Biochemist: The target is a (2Fe-2S) ferredoxin domain-containing protein from Zetaproteobacteria: MNNEAASDKQPSIEVCFGPECSDLGGRELAAELEAQGLKCIEGDCRDQCPNAPLVLVNNRMITDASVQKVLSRVNAE

The starting binder is an antibody Fv: VH: QVQLVQSGAEVKKPGSSVKVSCKASGGSFSKYARSWVRQAPGQGLEYLGYIYLKLNLENYNEKFKGRVTITADKSTSTAYMELSSLRSEDTAVYYCARLTMIIVPDIDNEDVWGQGTMVTVSS VL: DVVMTQSPLSLPVTLGQPASISCRSSQSLVLSDGNTYLNWFQQRPGQSPRRLIYKVSNRDSGVPDRFSGSGSGTDFTLKISRVEAEDVGVYYCMQDRVALLTFGQGTKLEIK

Modelled complex:
């Protein structure tokens, strides 16, 4: 079972793509993270957008997210 | 003091596969990505891809259309690159390297290269 | 893919004279952290490559100060203020701005 951790090759990264979050750069942030080789999944984060971009790493939220903040969290996990 | 030592030269026939090893010494194996780069005779450097065990990531140059597979064995501190369906244009020196990448924390800012492994594909 | 384009590809230089190598990227190498992710490598005949310069202008340990890097965004230059015999080899720019690392075609520096 422990060897099956390879099916989750990285910490989970969820980027909010709600309309307001997307207008504040969520999709660009996800594209940037994928350019670094990280897999991102689409999140649905309506009404949290005052602090966008929003990213969850292993279900813990990062507000005003940036590539650097996400990378810092991902490497700390 | 980190060293990367690669397996010896290989001569292969078209259509076969080759697997080159790269053993790391003197440092933490999982802490850094292990990259593979090749150089055909008289040609430039061409990036093949990498493996980064800390995040369980691997990434490959699309040019090789799944012919390249990069793996690692933490218990022996050894990375491997396998190239399948060999063609004569795959004749090259294959290097493993520790190269900087944004995704790898900038803890130790030193590139390290293996000595290279000549792979010759002859018909 | 980020395409890296070097010029010239062949650079014959008289000993003691300056040399200049250009590198252009197909997209900006600047990240939102303010850094620019452009590196220069040297490969002497028969040897593995080694890095000379990282993040545009920072020399690696042991690299002579006659080597300098400059540039911004998509246009970069490696300069050697006075070429010495040991400088013969091929020079590559490389970007580590995105995960699939890419190299320029190489510039072969020769003494004429």
């Amino acid at each position: 079972m422990n060897n099956e951790a390879a099916s989750d090759k990285q910490p989970s990264i969820e980027v909010c793509f709600g309309p307001e979050c997307s207008d504040l750069g969520g999709r660009e942030l996800a594209a940037e993270l994928e350019a670094q080789g990280l897999k991102c999944i689409e999140g649905d984060c309506r009404d949290q957008c005052p602090n966008a971009p929003l990213v969850l790493v292993n279900n813990r939220m990062i507000t005003d997210a940036s590539v650097q903040k996400v990378l810092s969290r991902v490497n700390a996990e | 003091q980190v060293q990367l030592v690669q397996s010896g030269a290989e001569v292969k026939k078209p259509g076969s596969s080759v697997k080159v090893s790269c053993k790391a010494s003197g440092g933490s194996f999982s802490k850094y990505a292990r990259s593979w780069v090749r150089q055909a005779p008289g040609q430039g450097l061409e990036y093949l891809g990498y493996i980064y065990l800390k995040l369980n990531l691997e990434n490959y140059n699309e040019k090789f259309k799944g012919r390249v597979t990069i793996t690692a064995d933490k218990s022996t501190s050894t990375a491997y690159m396998e190239l399948s369906s060999l063609r004569s244009e795959d004749t090259a020196v294959y290097y493993c390297a520790r190269l900087t990448m944004i995704i790898v924390p900038d803890i130790d800012n030193e590139d390290v290269w293996g000595q290279g492994t000549m792979v010759t594909v002859s018909s | 893919d980020v395409v890296m384009t070097q010029s010239p590809l062949s650079l014959p230089v008289t000993l003691g004279q300056p040399a200049s190598i250009s590198c252009r990227s197909s997209q900006s190498l600047v990240l939102s952290d303010g850094n620019t992710y452009l590196n220069w490598f040297q490969q002497r005949p028969g040897q593995s490559p080694r890095r000379l310069i990282y993040k545009v202008s920072n020399r690696d340990s042991g690299v002579p100060d006659r080597f300098s890097g400059s540039g911004s965004g998509t246009d970069f230059t490696l300069k050697i203020s006075r070429v010495e015999a040991e400088d013969v080899g091929v020079y590559y720019c490389m970007q580590d701005r995105v995960a699939l690392l890419t190299f320029g075609q190489g510039t072969k520096l020769e003494i004429k």

HC and LC mark its heavy and light chains, each numbered sequentially. Where does it sit?

Structural biologist: On a mostly helical surface. The HC loops meet target K9, Q10, Q36, L38, V74 and N75, while the LC loops lie along target E32, A35 and Q36. All structures and effects on binding here are computed predictions, presumably reasonable but not measured. Each variant is compared with the parent, the best design so far.

Biochemist: What does HC Y50P + LC V98I do?

Structural biologist: It is expected to reduce affinity sharply. HC Y50 in CDR-H2 only grazes target Q36 and G37, and LC V98 in CDR-L3 grazes target A35 and Q36, yet the variant cannot be placed reliably. Proline may distort the strand supporting CDR-H2, though neither substitution is assessed alone.

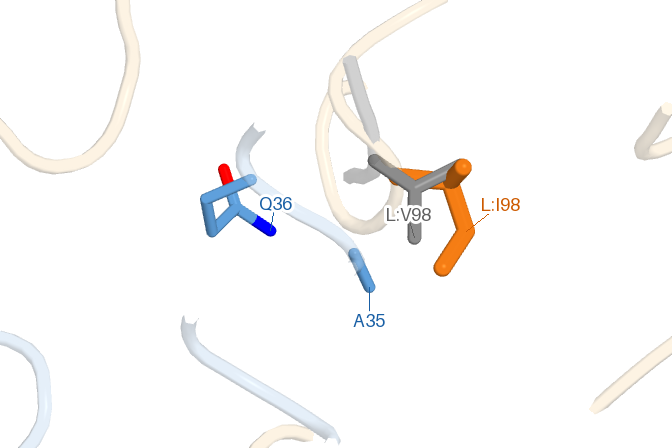
LC V98I near target A35 and Q36, with the old side chain gray, the new one orange and target residues blue. Throughout, dashed lines are the polar contacts of just the one model drawn; the text counts only contacts that most of the models share.

Biochemist: And LC S32G + D33Y, in CDR-L1?

Structural biologist: That variant is expected to be a much weaker binder. In the parent, LC S32 has no consistent contact and LC D33 just reaches target Q68. Afterwards, the binding arrangement is uncertain. Such faint contacts don't explain the loss, although a flexible glycine beside a bulky ring could reshape the loop.

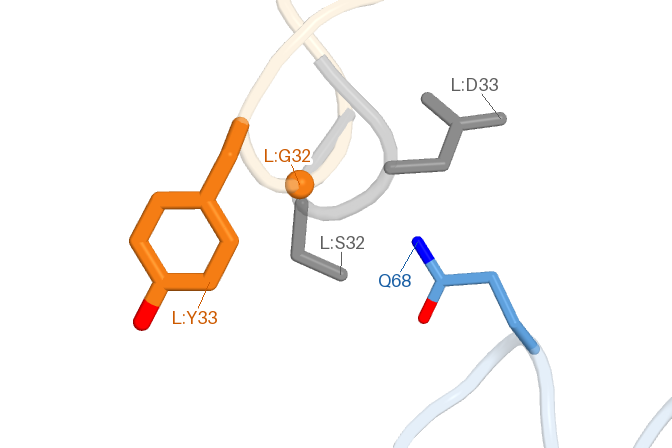
LC S32G + D33Y laid onto the parent's pose, near target Q68.

Biochemist: What about HC I102L + I103G, in CDR-H3?

Structural biologist: It is predicted to be severely damaging. HC I102 rests against target Q36, while HC I103 covers target L38 and hydrogen-bonds through its backbone to target N75. No dependable complex emerges for the variant. Glycine removes a hydrophobic side chain and loosens the backbone, a plausible cause, but the neighbouring leucine may contribute.

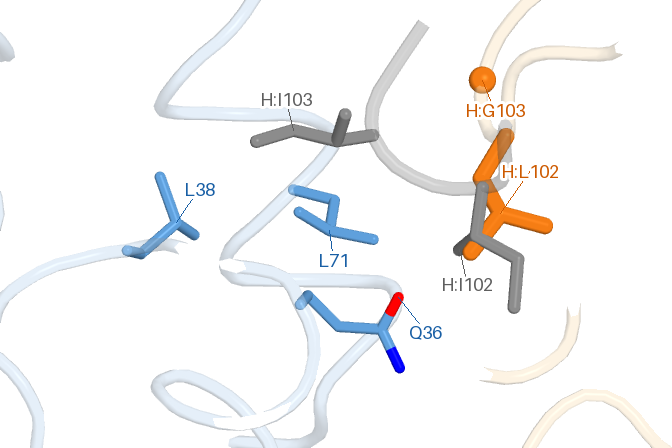
HC I102L + I103G laid onto the parent's pose, with target Q36, L38 and L71.

Biochemist: How does LC R97Y + V98S fare in CDR-L3?

Structural biologist: It is expected to enhance affinity and becomes the parent. LC Y97 gives up the arginine's salt bridge to target E32 but keeps the backbone hydrogen bond to target Q36. LC S98 hydrogen-bonds to the backbone of target A35, which valine only brushed. A small hydroxyl seems well suited to that exposed backbone, though the gain belongs to the pair.

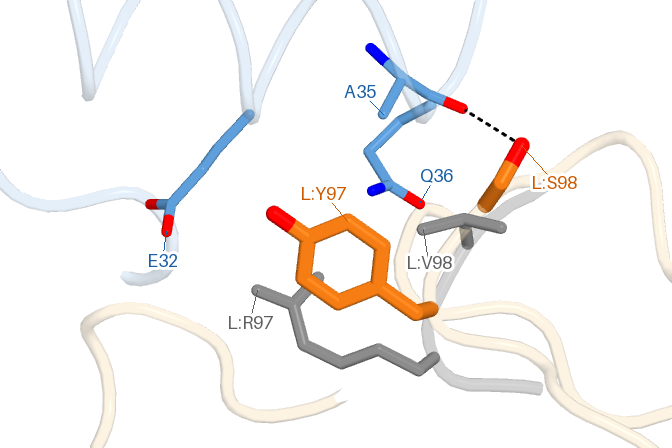
LC R97Y + V98S beside target E32, A35 and Q36.

Biochemist: What happens with HC I103L + LC Y97R?

Structural biologist: The pair is predicted to be tolerated, with no clear gain, so the parent stays. Like isoleucine, HC L103 lies against target Q36 and L38 and keeps the backbone bond to target N75. LC R97 recovers its salt bridge to target E32. Both substitutions could be neutral, or their effects could cancel.

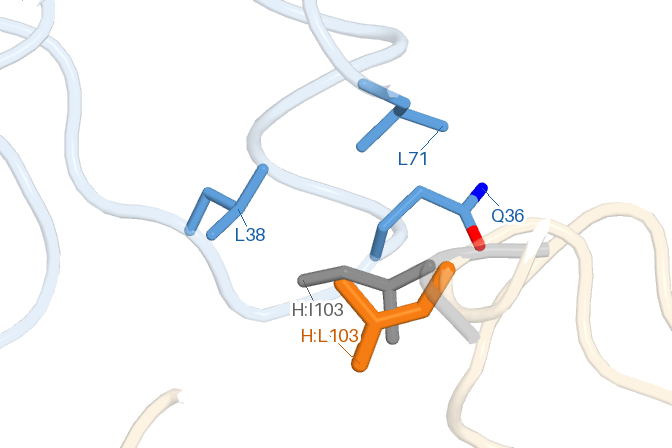
HC I103L with target Q36, L38 and L71.

Biochemist: And HC I103L alone?

Structural biologist: It is superior by the score and is carried forward. Its partners are unchanged, so leucine's different branching presumably fits better against target Q36 and L38. This variant differs from the previous one only at LC 97, which suggests that tyrosine is preferable there despite arginine's salt bridge. Exposed charge pairs often gain little once the cost of shedding water is paid.

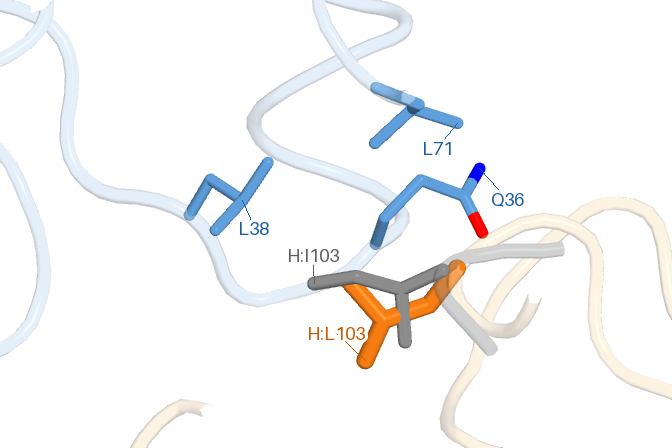
HC I103L beside target Q36, L38 and L71.

Biochemist: What does LC L100S do in CDR-L3?

Structural biologist: It is expected to reduce affinity greatly. Neither residue holds a steady contact with the target, but the neighbours change. LC S98 now merely rests on target A35, losing its hydrogen bond, and HC L103 loses its packing against target Q36. I infer that LC L100 supports the binding loops from within the antibody.

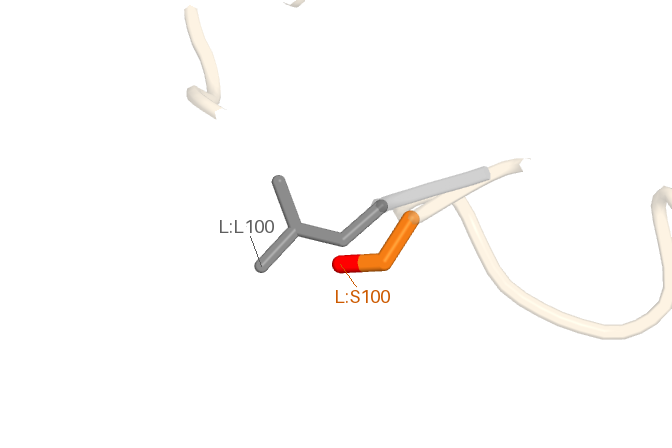
LC L100S, with no target residue close enough to draw.

Biochemist: And HC P105E + LC L100S?

Structural biologist: That combination is far inferior by the score. HC P105, in CDR-H3, sits against target N75 in the parent, while the variant has no trustworthy placement. Since LC L100S is already very costly alone, this says little about the glutamate.

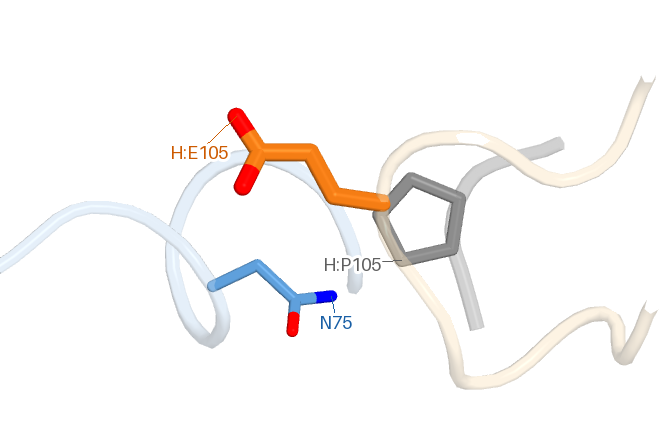
HC P105E near target N75.

Biochemist: How about HC L53H + L103A?

Structural biologist: It is expected to be a weaker binder. HC H53 in CDR-H2 gains a contact with target D8. HC A103 keeps the backbone bond to target N75 but no longer covers target Q36 and L38, although HC L57 now meets the latter. LC D33 also loses its packing against target Q68, and LC S98 its bond to target A35. Alanine is probably too short for this patch, but the histidine may share responsibility.

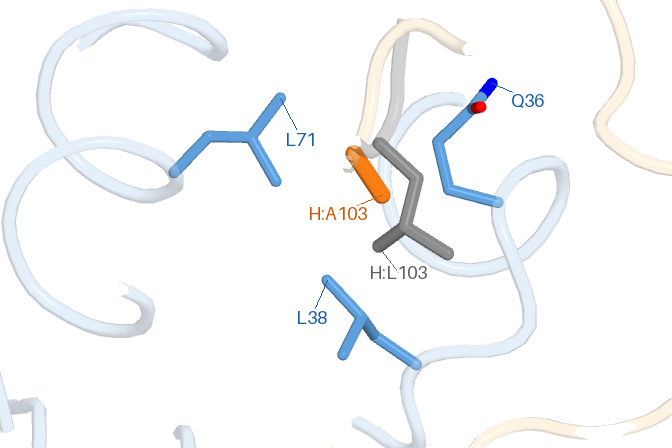
HC L103A with target Q36, L38 and L71.

Biochemist: What is the effect of LC L31Y, in CDR-L1?

Structural biologist: It is predicted to be damaging. Leucine lies against target E32 and V67. Tyrosine keeps those contacts and adds a hydrogen bond to the backbone of target E32, so the contacts alone don't explain the decline. Perhaps the larger, rigid ring fits less comfortably.

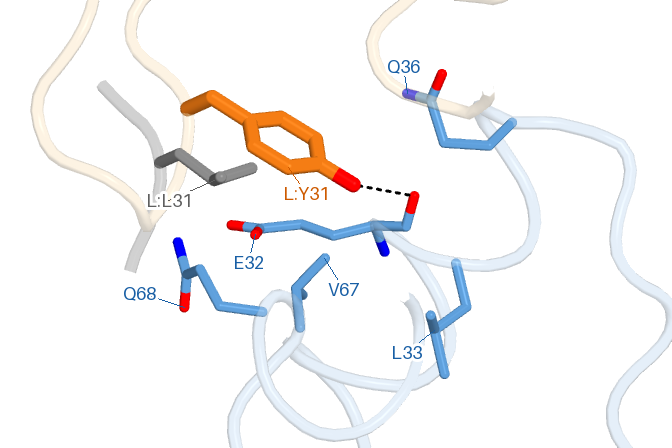
LC L31Y among target E32, L33, Q36, V67 and Q68.

Biochemist: And HC N56K + LC L31R?

Structural biologist: Those substitutions are expected to reduce affinity markedly. HC N56 in CDR-H2 only skims target S7 and D8, whereas LC L31 sits against target E32 and V67. The variant's position is too uncertain to assign contacts. Positive charges might seem to suit the acidic neighbours, but replacing leucine beside a nonpolar valine could cost more than they offer.

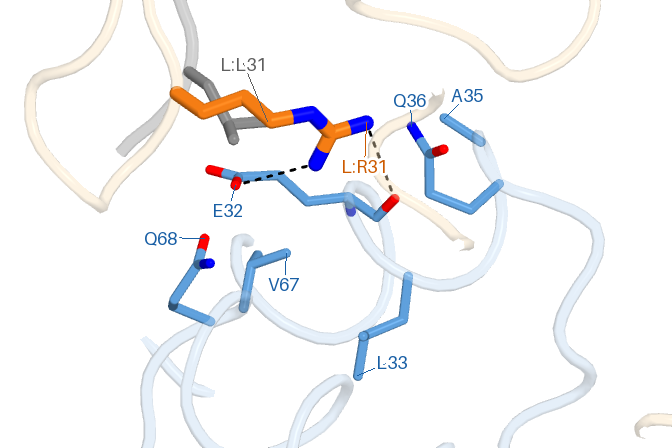
LC L31R near target E32, Q36, V67 and Q68.

Biochemist: What comes of HC P105Y + LC S32Y?

Structural biologist: It is predicted to be highly damaging. HC Y105 leans on target Q68, L71 and S72 instead of N75. LC Y32 keeps its backbone bond to target E32 but trades serine's side-chain hydrogen bond for packing. Meanwhile, HC Y50 loses a hydrogen bond to the target Q36 backbone, and LC L31 leaves target V67. The added bulk may push the surrounding loops out of position.

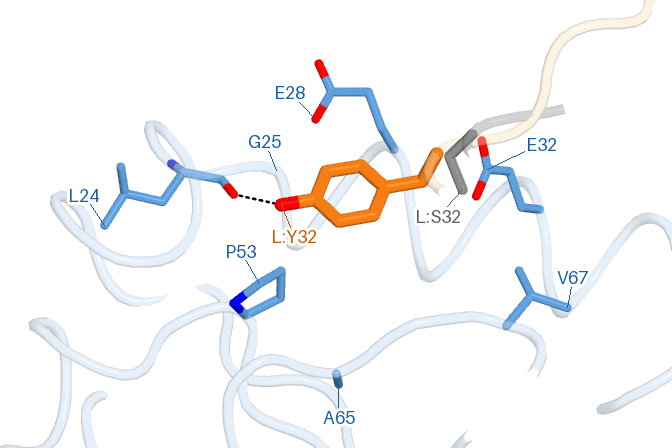
LC S32Y with nearby target residues including E28, E32 and V67.

Biochemist: What about HC L103F + LC D33E?

Structural biologist: This is expected to be a far weaker binder. In the parent, HC L103 fits against target Q36 and L38, and LC D33 both touches and hydrogen-bonds to target Q68. The variant yields no convincing arrangement. Each substitution keeps the chemical character but adds size, so either could overfill its space.

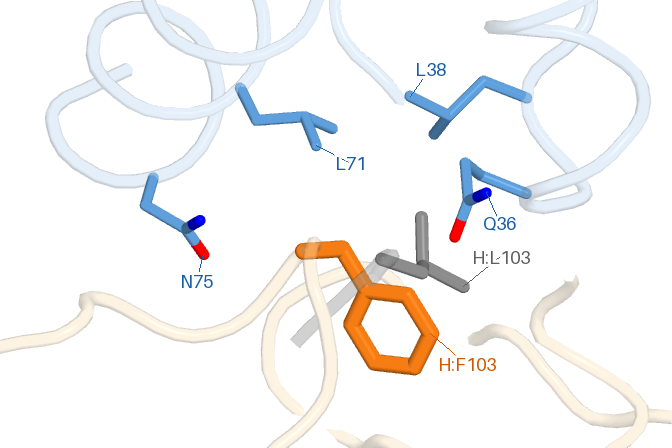
HC L103F with target Q36, L38, L71 and N75.

Biochemist: How does HC I102P + LC L31T compare?

Structural biologist: It is much inferior by the score. HC P102 still meets target Q36, and LC T31 still meets target E32 and V67. HC L103 gains a backbone hydrogen bond to target Q36, while LC D33 loses its bond to target Q68. That exchange hardly explains so large a drop. Strain from proline or threonine's smaller nonpolar surface may matter.

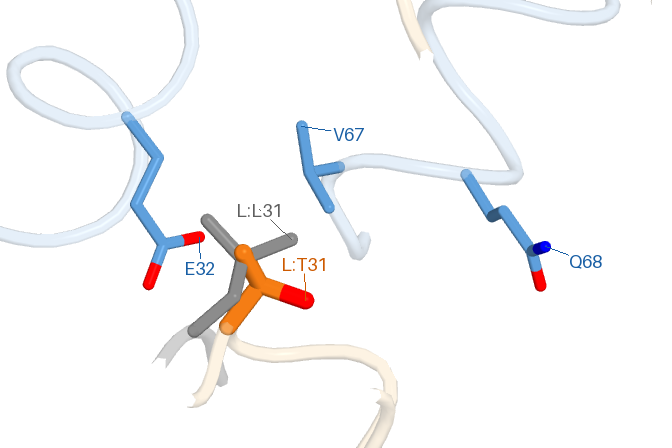
LC L31T beside target E32, V67 and Q68.

Biochemist: And LC L31S + S98D?

Structural biologist: The pair is expected to reduce affinity. LC S31 hydrogen-bonds to target E32 but gives up leucine's packing there and on target V67. LC D98 touches target A35 without serine's hydrogen bond, which makes sense because a carboxylate cannot donate to a backbone carbonyl. A new bond from LC Y37 to target Q68 apparently doesn't compensate.

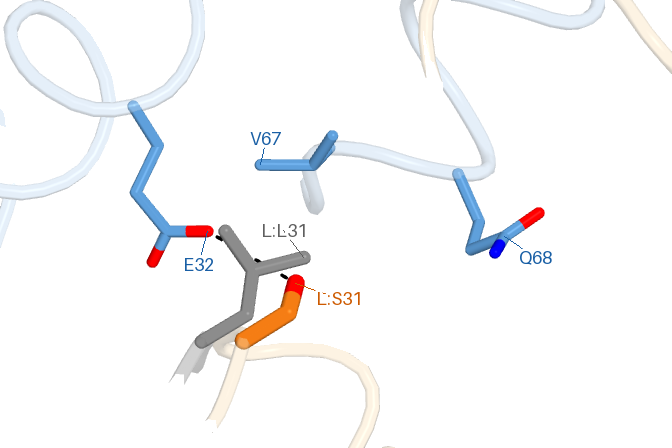
LC L31S near target E32, V67 and Q68.

Biochemist: What does HC T100P + P105E do in CDR-H3?

Structural biologist: It is predicted to be advantageous and becomes the parent. HC 100 has no persistent target contact as either residue. Where HC P105 simply rested on target N75, glutamate hydrogen-bonds to it and lies against target L71. Its methylene groups plausibly suit the leucine and its carboxylate the amide. HC P100 may stiffen the loop, so the credit cannot be divided.

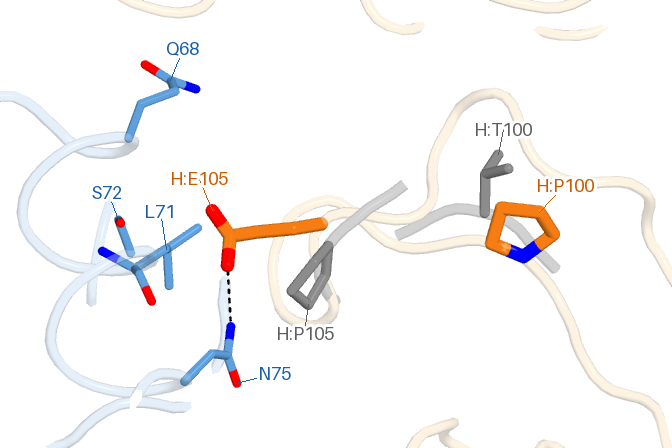
HC T100P + P105E with target Q68, L71, S72 and N75.

Biochemist: And HC N56D, in CDR-H2?

Structural biologist: It is predicted to be tolerated, without clear benefit, and is not kept. Asparagine grazes target K9, and aspartate grazes target S7 and K9 without forming a salt bridge. HC L55 gains a backbone-to-backbone hydrogen bond with target Q10, to no evident advantage. HC 56 seems too peripheral for this charge to matter.

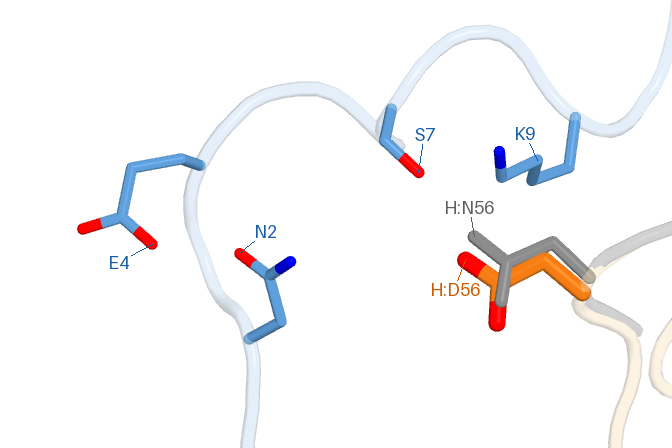
HC N56D near target N2, E4, S7 and K9.

Biochemist: Which design is best overall?

Structural biologist: The one carrying HC T100P + I103L + P105E and LC R97Y + V98S. It is expected to be a much stronger binder than the starting design, although confidence in its modelled interface is only moderate.

Its sequence is: VH: QVQLVQSGAEVKKPGSSVKVSCKASGGSFSKYARSWVRQAPGQGLEYLGYIYLKLNLENYNEKFKGRVTITADKSTSTAYMELSSLRSEDTAVYYCARLPMILVEDIDNEDVWGQGTMVTVSS VL: DVVMTQSPLSLPVTLGQPASISCRSSQSLVLSDGNTYLNWFQQRPGQSPRRLIYKVSNRDSGVPDRFSGSGSGTDFTLKISRVEAEDVGVYYCMQDYSALLTFGQGTKLEIK

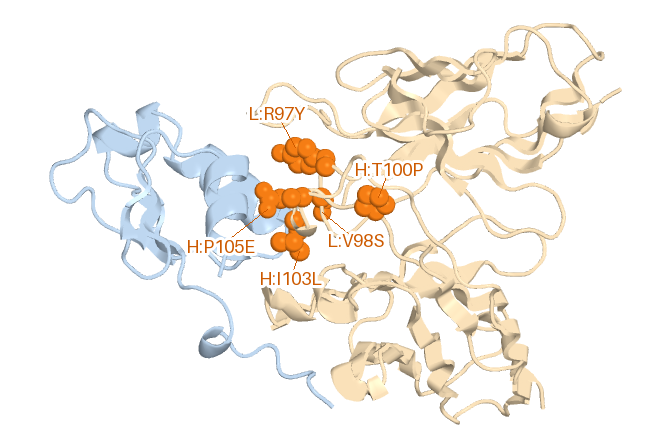
The whole final complex, with the target pale blue, the binder pale orange and side chains that differ from the start as orange spheres.

Biochemist: So what does this target want from a binder?

Structural biologist: The predictions favor medium-sized aliphatic side chains surrounded by well-placed hydrogen bonds. HC I102 and L103 cover target Q36 and L38, with leucine preferred over isoleucine at HC 103. LC L31 covers target E32 and V67, and HC L55 meets target V74. Target N75 is a polar anchor for HC Y52, HC K54, the HC L103 backbone and HC E105, the last favored in company with HC P100.

On the light chain, they favor short polar residues: LC S32 at target E32, LC D33 at target Q68 and LC S98 at the target A35 backbone. LC Y97 and A99 add backbone bonds to target Q36 and A35, and LC L100 appears to provide support from behind.

They disfavor serine at LC 100 and tyrosine at LC 31. With less certainty, since the substitutions come in pairs, they also disfavor other polar residues at LC 31, tiny or aromatic ones at HC 103, extra bulk at LC 32 or 33, tyrosine at HC 105 and proline at HC 50 or 102. An added hydrogen bond or salt bridge does not by itself mean higher predicted affinity.